Substitutions in a minibinder against a Virgibacillus DUF3846 protein

The target is a DUF3846 domain-containing protein from Virgibacillus.

Target sequence: MEKTKTVRVLMVKFNLETKQFETEVIELENDLAYNLADYRKIIDCNMIDIVTLSEDVCIIIDDEGLLVSGNPVLEIKTEHGHKLQLAGTLIFAGNEQTDEGDELTSLETGKCLELLSNLKIRVIGVTN

Starting binder: MEEIEKIVEEVEEEYGYELVGPPSLEIMRKIFREIIKRTGDEDEAMEIFLKLVNEFWFPFIPQ

The two are predicted to dock like this:
Amino acid sequence: MEKTKTVRVLMVKFNLETKQFETEVIELENDLAYNLADYRKIIDCNMIDIVTLSEDVCIIIDDEGLLVSGNPVLEIKTEHGHKLQLAGTLIFAGNEQTDEGDELTSLETGKCLELLSNLKIRVIGVTN
Amino acid sequence: MEEIEKIVEEVEEEYGYELVGPPSLEIMRKIFREIIKRTGDEDEAMEIFLKLVNEFWFPFIPQ
């Protein structure tokens, strides 16, 4: 049995009832044998997509989040002016390039604070 | 929740700055270190820090 390692990630979502953003650091298992089931449970989706934010940070989302009725649509503006339009719950994780491909890694405390200080996020709509 | 609010108040009074608008990274690091001193646990400190973010700083994000 392969040993599964947990990683610390930053969850950001917009609560449509309170109309406030909510953030939480959570620990998830990187279990590729189950197609990252912990991530899919937190996001509440059948299939994830991984979006590059920077060299060492990525965002995990519902691959079909824009098709889910009643889902908040969030715009993230990066420091370099790029705009990402993502729906639903966002998970920010570290990304490490290895010989065998990219791996999701923990978002260390210092990187998490760096991200929070620079993150420009807003609600731009709600899916049908 | 009362304990978190007390820590927040003590941090605010000690550093003498407002929690209106996002602080710089340097100030965020100072606040986080002060919270760790009180909790003795980095994970608990991050939980408290994120409550500050949620309550005071994210509401400022432009629409």
């Amino acid at each position: 049995m392969e040993k599964t390692k947990t990683v610390r990630v930053l969850m950001v979502k917009f609560n449509l009832e309170t109309k406030q953003f909510e953030t939480e650091v959570i620990e998830l298992e990187n279990d590729l044998a189950y197609n990252l089931a912990d991530y899919r449970k937190i996001i509440d989706c059948n299939m994830i997509d991984i979006v590059t934010l920077s060299e060492d940070v990525c965002i995990i989302i519902d691959d079909e989040g824009l098709l889910v009725s009643g889902n908040p649509v969030l715009e993230i503006k990066t420091e370099h002016g790029h705009k990402l339009q993502l729906a639903g719950t966002l998970i920010f994780a570290g990304n490490e390039q290895t010989d065998e491909g990219d791996e999701l890694t923990s978002l260390e405390t210092g990187k998490c604070l760096e991200l929070l200080s620079n993150l420009k996020i807003r609600v731009i709509g709600v899916t049908n | 929740m009362e304990e978190i609010e007390k820590i927040v108040e003590e941090v605010e009074e000690e550093y003498g700055y407002e929690l209106v608008g996002p602080p710089s990274l340097e100030i965020m690091r100072k606040i986080f270190r002060e919270i760790i001193k009180r909790t003795g646990d980095e994970d608990e400190a991050m939980e408290i820090f994120l409550k500050l973010v949620n309550e005071f700083w994210f509401p400022f994000i432009p629409q």

All structures and outcomes here are computed rather than measured, and real binding may differ.

1. Computed for P62N: essentially unaltered binding. In the binder's C-terminal loop, proline only grazes target R122, while asparagine rests against target F21. Binder F58 also reaches target L119. These shifts bring no net gain, so the starting design stays.

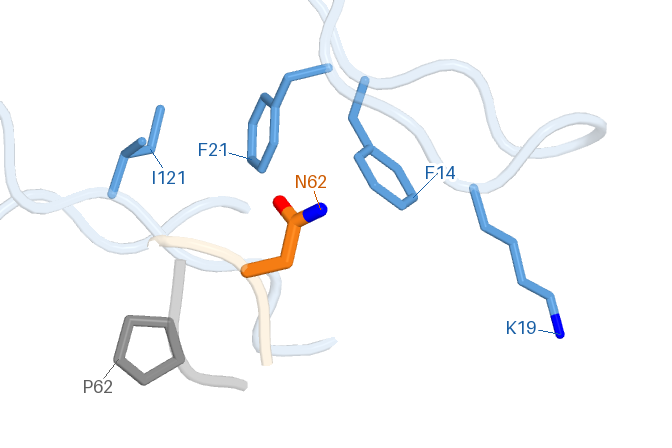
P62N near target F21 and I121, with the old binder laid onto the new pose, the old side chain gray, the new one orange and target residues blue. Throughout, dashed lines are the polar contacts of just the one model drawn; the text goes by what most predictions agree on, which may be fewer bonds.

2. N54D: a worse binder in the prediction. In helix 3, both side chains touch target E22 and hydrogen-bond to target T23, including its backbone. Binder M46 loses target C112. A negative charge beside E22 may cost something here, though the nearly unchanged contacts do not settle it. The mutant is dropped.

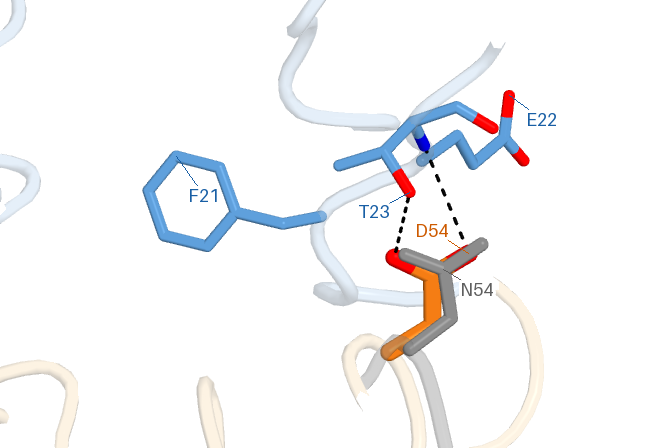
N54D beside target F21, E22 and T23.

3. My guess from the prediction is that P22Q strengthens binding. Proline, in the loop before helix 2, has no steady target contact. Glutamine lies against target S117 and hydrogen-bonds to the backbone of target L116, S117 and L119, where a target helix ends. Its amide probably satisfies backbone groups left exposed there. Binder W57 gains target L116, while binder L25, L50 and V53 lose target S117, L10 and L116, respectively. P22Q is carried forward.

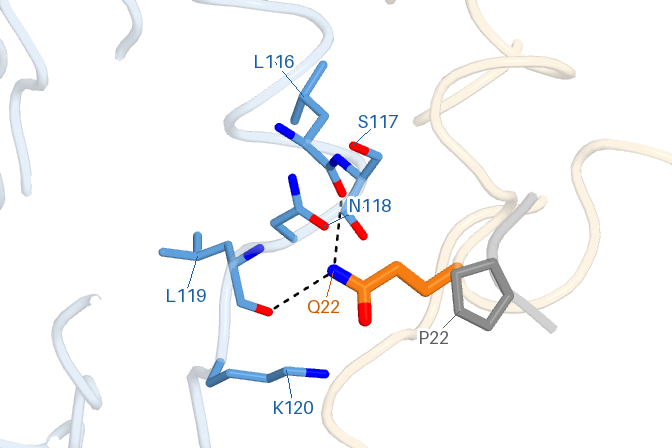
P22Q beside target L116, S117 and L119.

4. The P62N mutant, now with Q22 present, is expected to bind about as well as the best design so far. Neither proline nor asparagine holds a steady target contact. Binder L50 regains target L10, but the substitution is not kept.

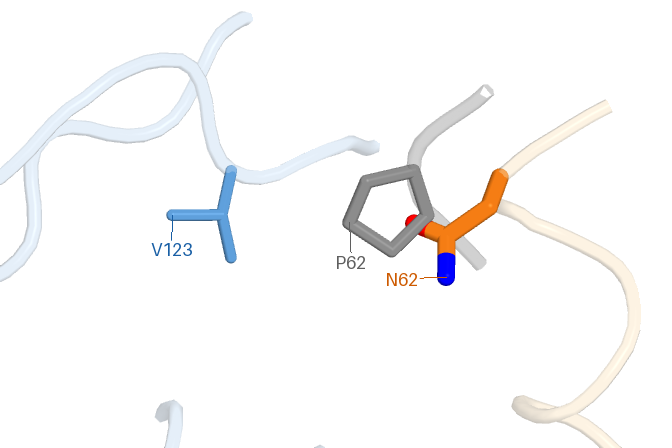
P62N near target V123.

5. Effect on affinity, E9R+W57A+F60N: none expected. Position 9, in helix 1, has no target contact with either charge. In the C-terminal loop, alanine gives up tryptophan's contacts with target T23 and L116, and N60 brushes target K19, where phenylalanine had no steady partner. The loss of tryptophan is either tolerated here or offset by the other substitutions. None is kept.

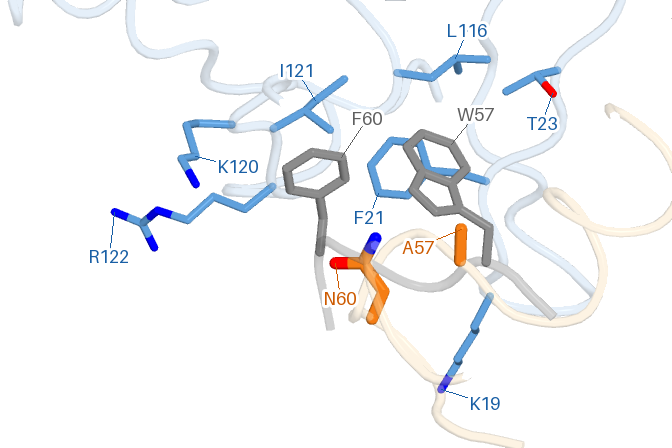
F60N and W57A near target K19, F21, T23 and L116.

6. With Q22N+E42D+D43L introduced, predicted affinity falls. The shorter N22 keeps a backbone hydrogen bond to target S117 but loses those to L116 and L119. In helix 3, D42 retains the hydrogen bond to target T109 and takes up a salt bridge with target R8, while L43 trades its own R8 salt bridge for simple contact. Asparagine's shorter reach is a plausible cause, but no substitution is isolated. The set is dropped.

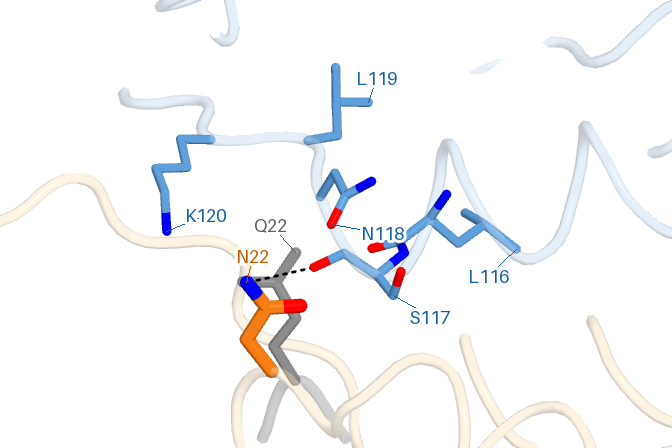
Q22N beside target L116, S117 and L119.

7. Computed for M46W: weaker binding. Methionine in helix 3 fits against target V25, T109 and C112. Tryptophan keeps these and adds target L113, and binder E42 gains a salt bridge with target R8. The added contacts do not explain the decline; perhaps the rigid ring fits less well than a flexible chain. M46 stays.

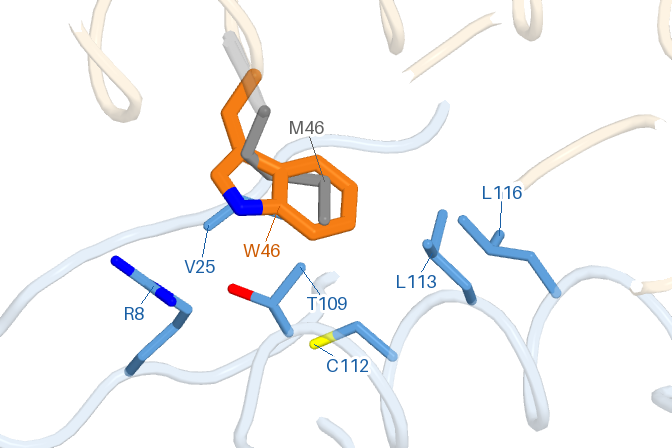
M46W among target V25, T109, C112 and L113.

8. Q22I+R29H+N54D: a far worse binder by prediction. The complex cannot be placed reliably, so the new contacts are unknown. Isoleucine cannot make glutamine's side-chain hydrogen bonds, and histidine is a poor replacement for R29 of helix 2 in its salt bridge with target E114. N54D adds charge at the target T23 contact. Blame cannot be divided, and all are dropped.

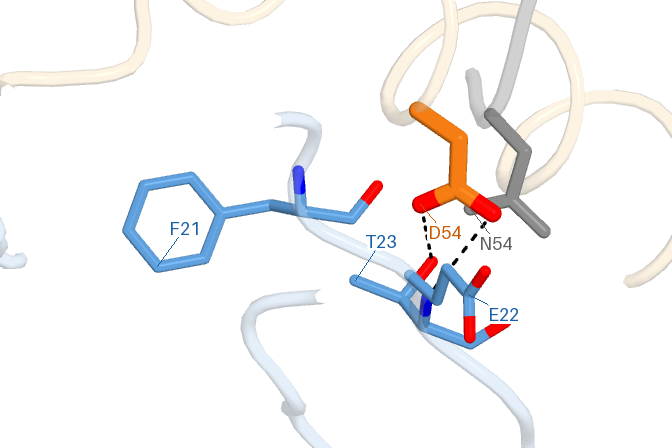
N54D near target F21, E22 and T23.

9. My guess is that F60E leaves predicted binding unchanged. Phenylalanine has no steady contact, whereas E60 forms a backbone-to-backbone hydrogen bond with target V123, and binder W57 and P59 settle against target F21. The loop gains contacts without a clear benefit, so the substitution is not kept.

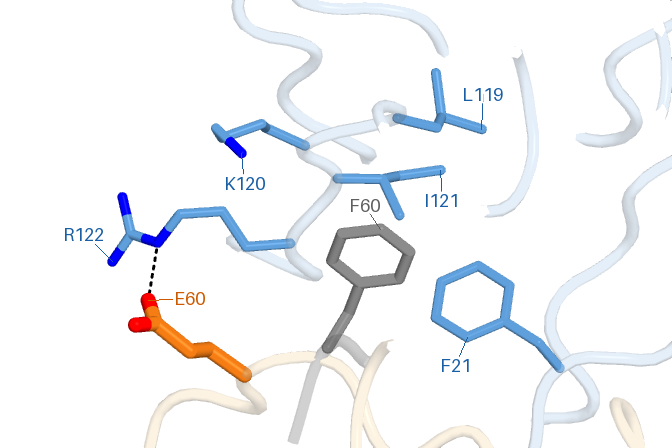
F60E near target F21, I121 and R122.

10. The N54D+F60E+P62N mutant is predicted to bind far more avidly than the best design so far. D54 preserves the hydrogen bonds to target T23 and touches target E22. E60 lies along target R122 and V123 and hydrogen-bonds to the V123 backbone, while N62 has no steady contact. Binder M28 gains target L113, V53 regains target L116, and E55 makes a backbone hydrogen bond with target Q20.

Singly, F60E and P62N were neutral, and N54D was unfavorable in the starting design. Together they may reseat the end of helix 3 and the loop after it, but none can take the credit alone. All three are carried forward.

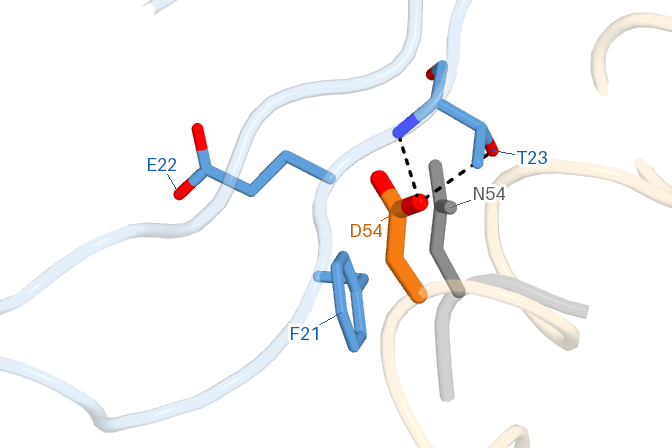
N54D beside target F21, E22 and T23.

11. Expected effect on affinity, R33G: strongly detrimental. Neither residue at this helix 2 position contacts the target steadily. Yet binder M28 loses target L113, E55 loses its bond with target Q20, and W57 loses a hydrogen bond to the target L116 backbone. Glycine favors helices poorly and may loosen the scaffold. R33 stays.

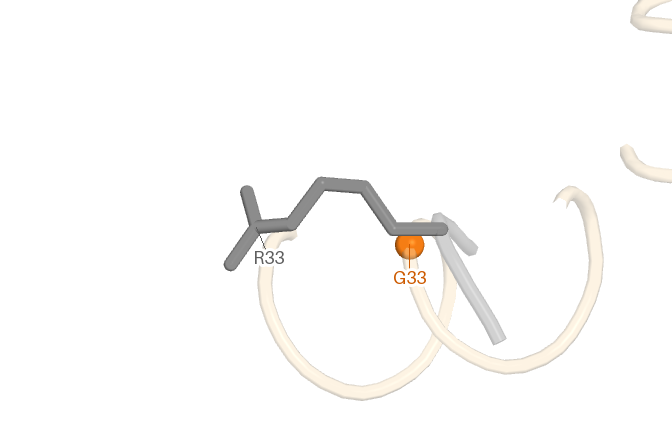
R33G, with no target residue close enough to draw.

12. With E55Q introduced, predicted affinity falls steeply. The backbone hydrogen bond between this helix 3 position and target Q20 disappears. Binder E60 gains a salt bridge with target R122, but M28 loses target L113, V53 loses target L116, and W57 loses its L116 hydrogen bond. The charge may help position the helix end, though the contacts do not show how. E55 stays.

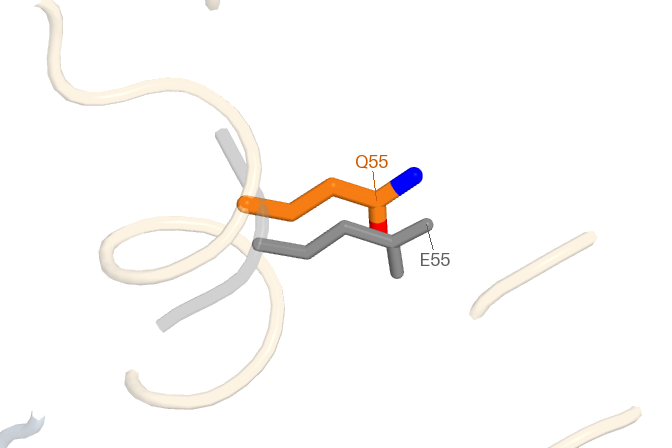
E55Q, with no target residue close enough to draw.

13. Computed for Q22Y: much weaker binding, with no dependable placement of the complex. Glutamine's bonds to the backbone of target L116, S117 and L119 are probably beyond a bulky, rigid ring. This single substitution supports the importance of a slender amide here, and Q22 stays.

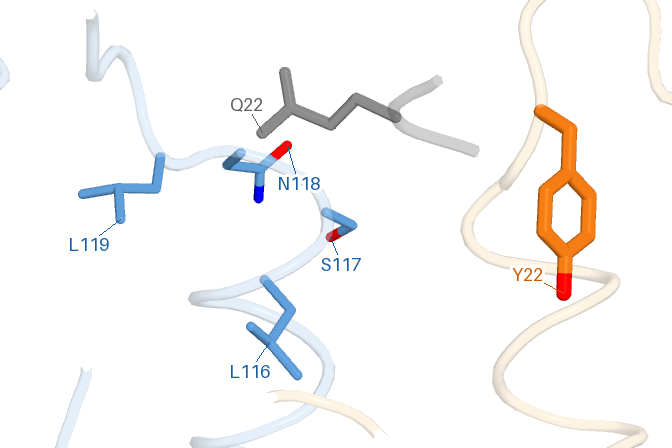
Q22Y, laid onto the earlier design's pose, beside target L116, S117 and L119.

14. W57A: a much worse predicted binder. Tryptophan now lies against target F21, L116 and L119 and hydrogen-bonds to the L116 backbone; alanine does none of this. Binder M28 loses target L113, and E55 and F58 lose target Q20. Unlike in mutant 5, removing the ring is costly, possibly because the loop now depends on it as an anchor. W57 stays.

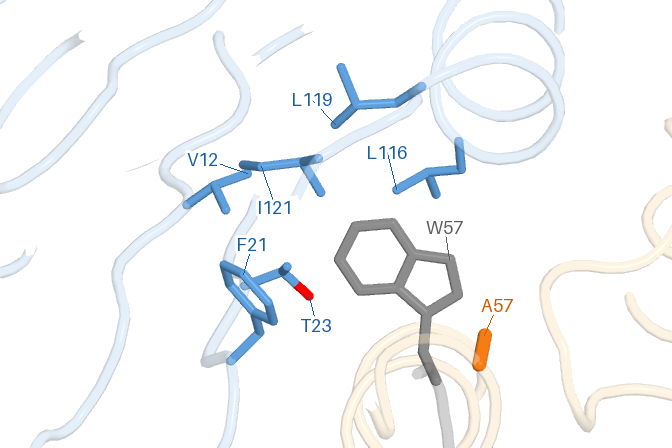
W57A near target F21, L116 and L119.

15. My guess from the prediction is that E42Q greatly weakens binding. Glutamate in helix 3 touches and hydrogen-bonds to target T109; with glutamine, the binding arrangement is too uncertain to read. As the two are similar in size, the charge probably matters, perhaps for that bond or for attraction to nearby target R8. E42 stays.

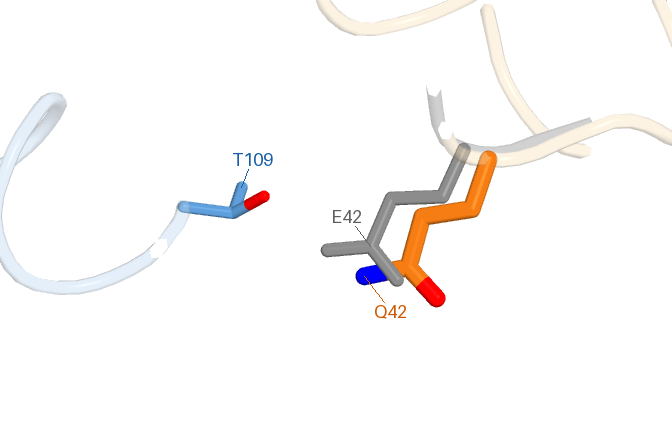
E42Q, laid onto the earlier design's pose, beside target T109.

16. The I7V mutant is predicted to bind less avidly than the best design so far. Neither residue in helix 1 contacts the target steadily. Binder N62 gains a backbone hydrogen bond with target V123, but M28 loses target L113, and V53's contact and W57's hydrogen bond with target L116 are lost. The smaller side chain may subtly alter the binder's own packing. I7 stays.

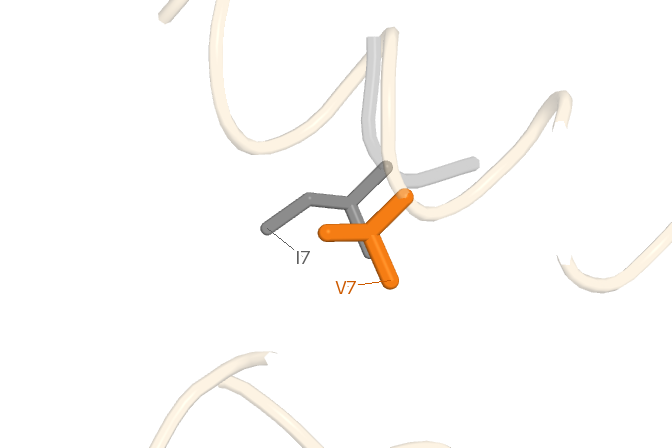
I7V, with no target residue close enough to draw.

The best design overall is mutant 10, which carries P22Q+N54D+F60E+P62N and is predicted to bind far better than the start.

Final binder: MEEIEKIVEEVEEEYGYELVGQPSLEIMRKIFREIIKRTGDEDEAMEIFLKLVDEFWFPEINQ

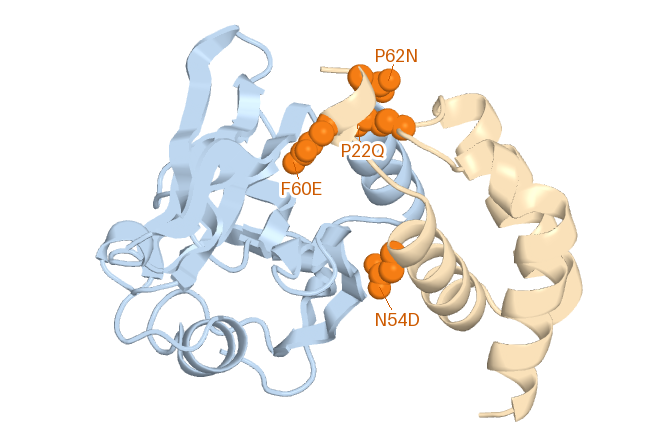
The final complex, with the target pale blue, the binder pale orange and side chains that differ from the start as orange spheres.

The predictions favor a hydrophobic center with polar anchors around it. Binder L25, M28, F32, F49 and V53 cover the target helix around L113 and L116, while M46 and L50 meet the strand at target V25; of these, only M46 was varied. The anchors are glutamine at 22 for the backbone at the target helix's end, glutamate at 42 for target T109, and aspartate at 43 for target R8. Tryptophan at 57 spans target F21, L116 and L119. D54 at target T23, E60 at target V123 and N62 are favored as a set, with E55 retained beside them.

The predictions argue against bulky rings at binder positions 22 and 46, neutralizing E42 or E55, and removing W57 from the final loop. They also disfavor glycine at 33 and valine at 7, even though neither position contacts the target.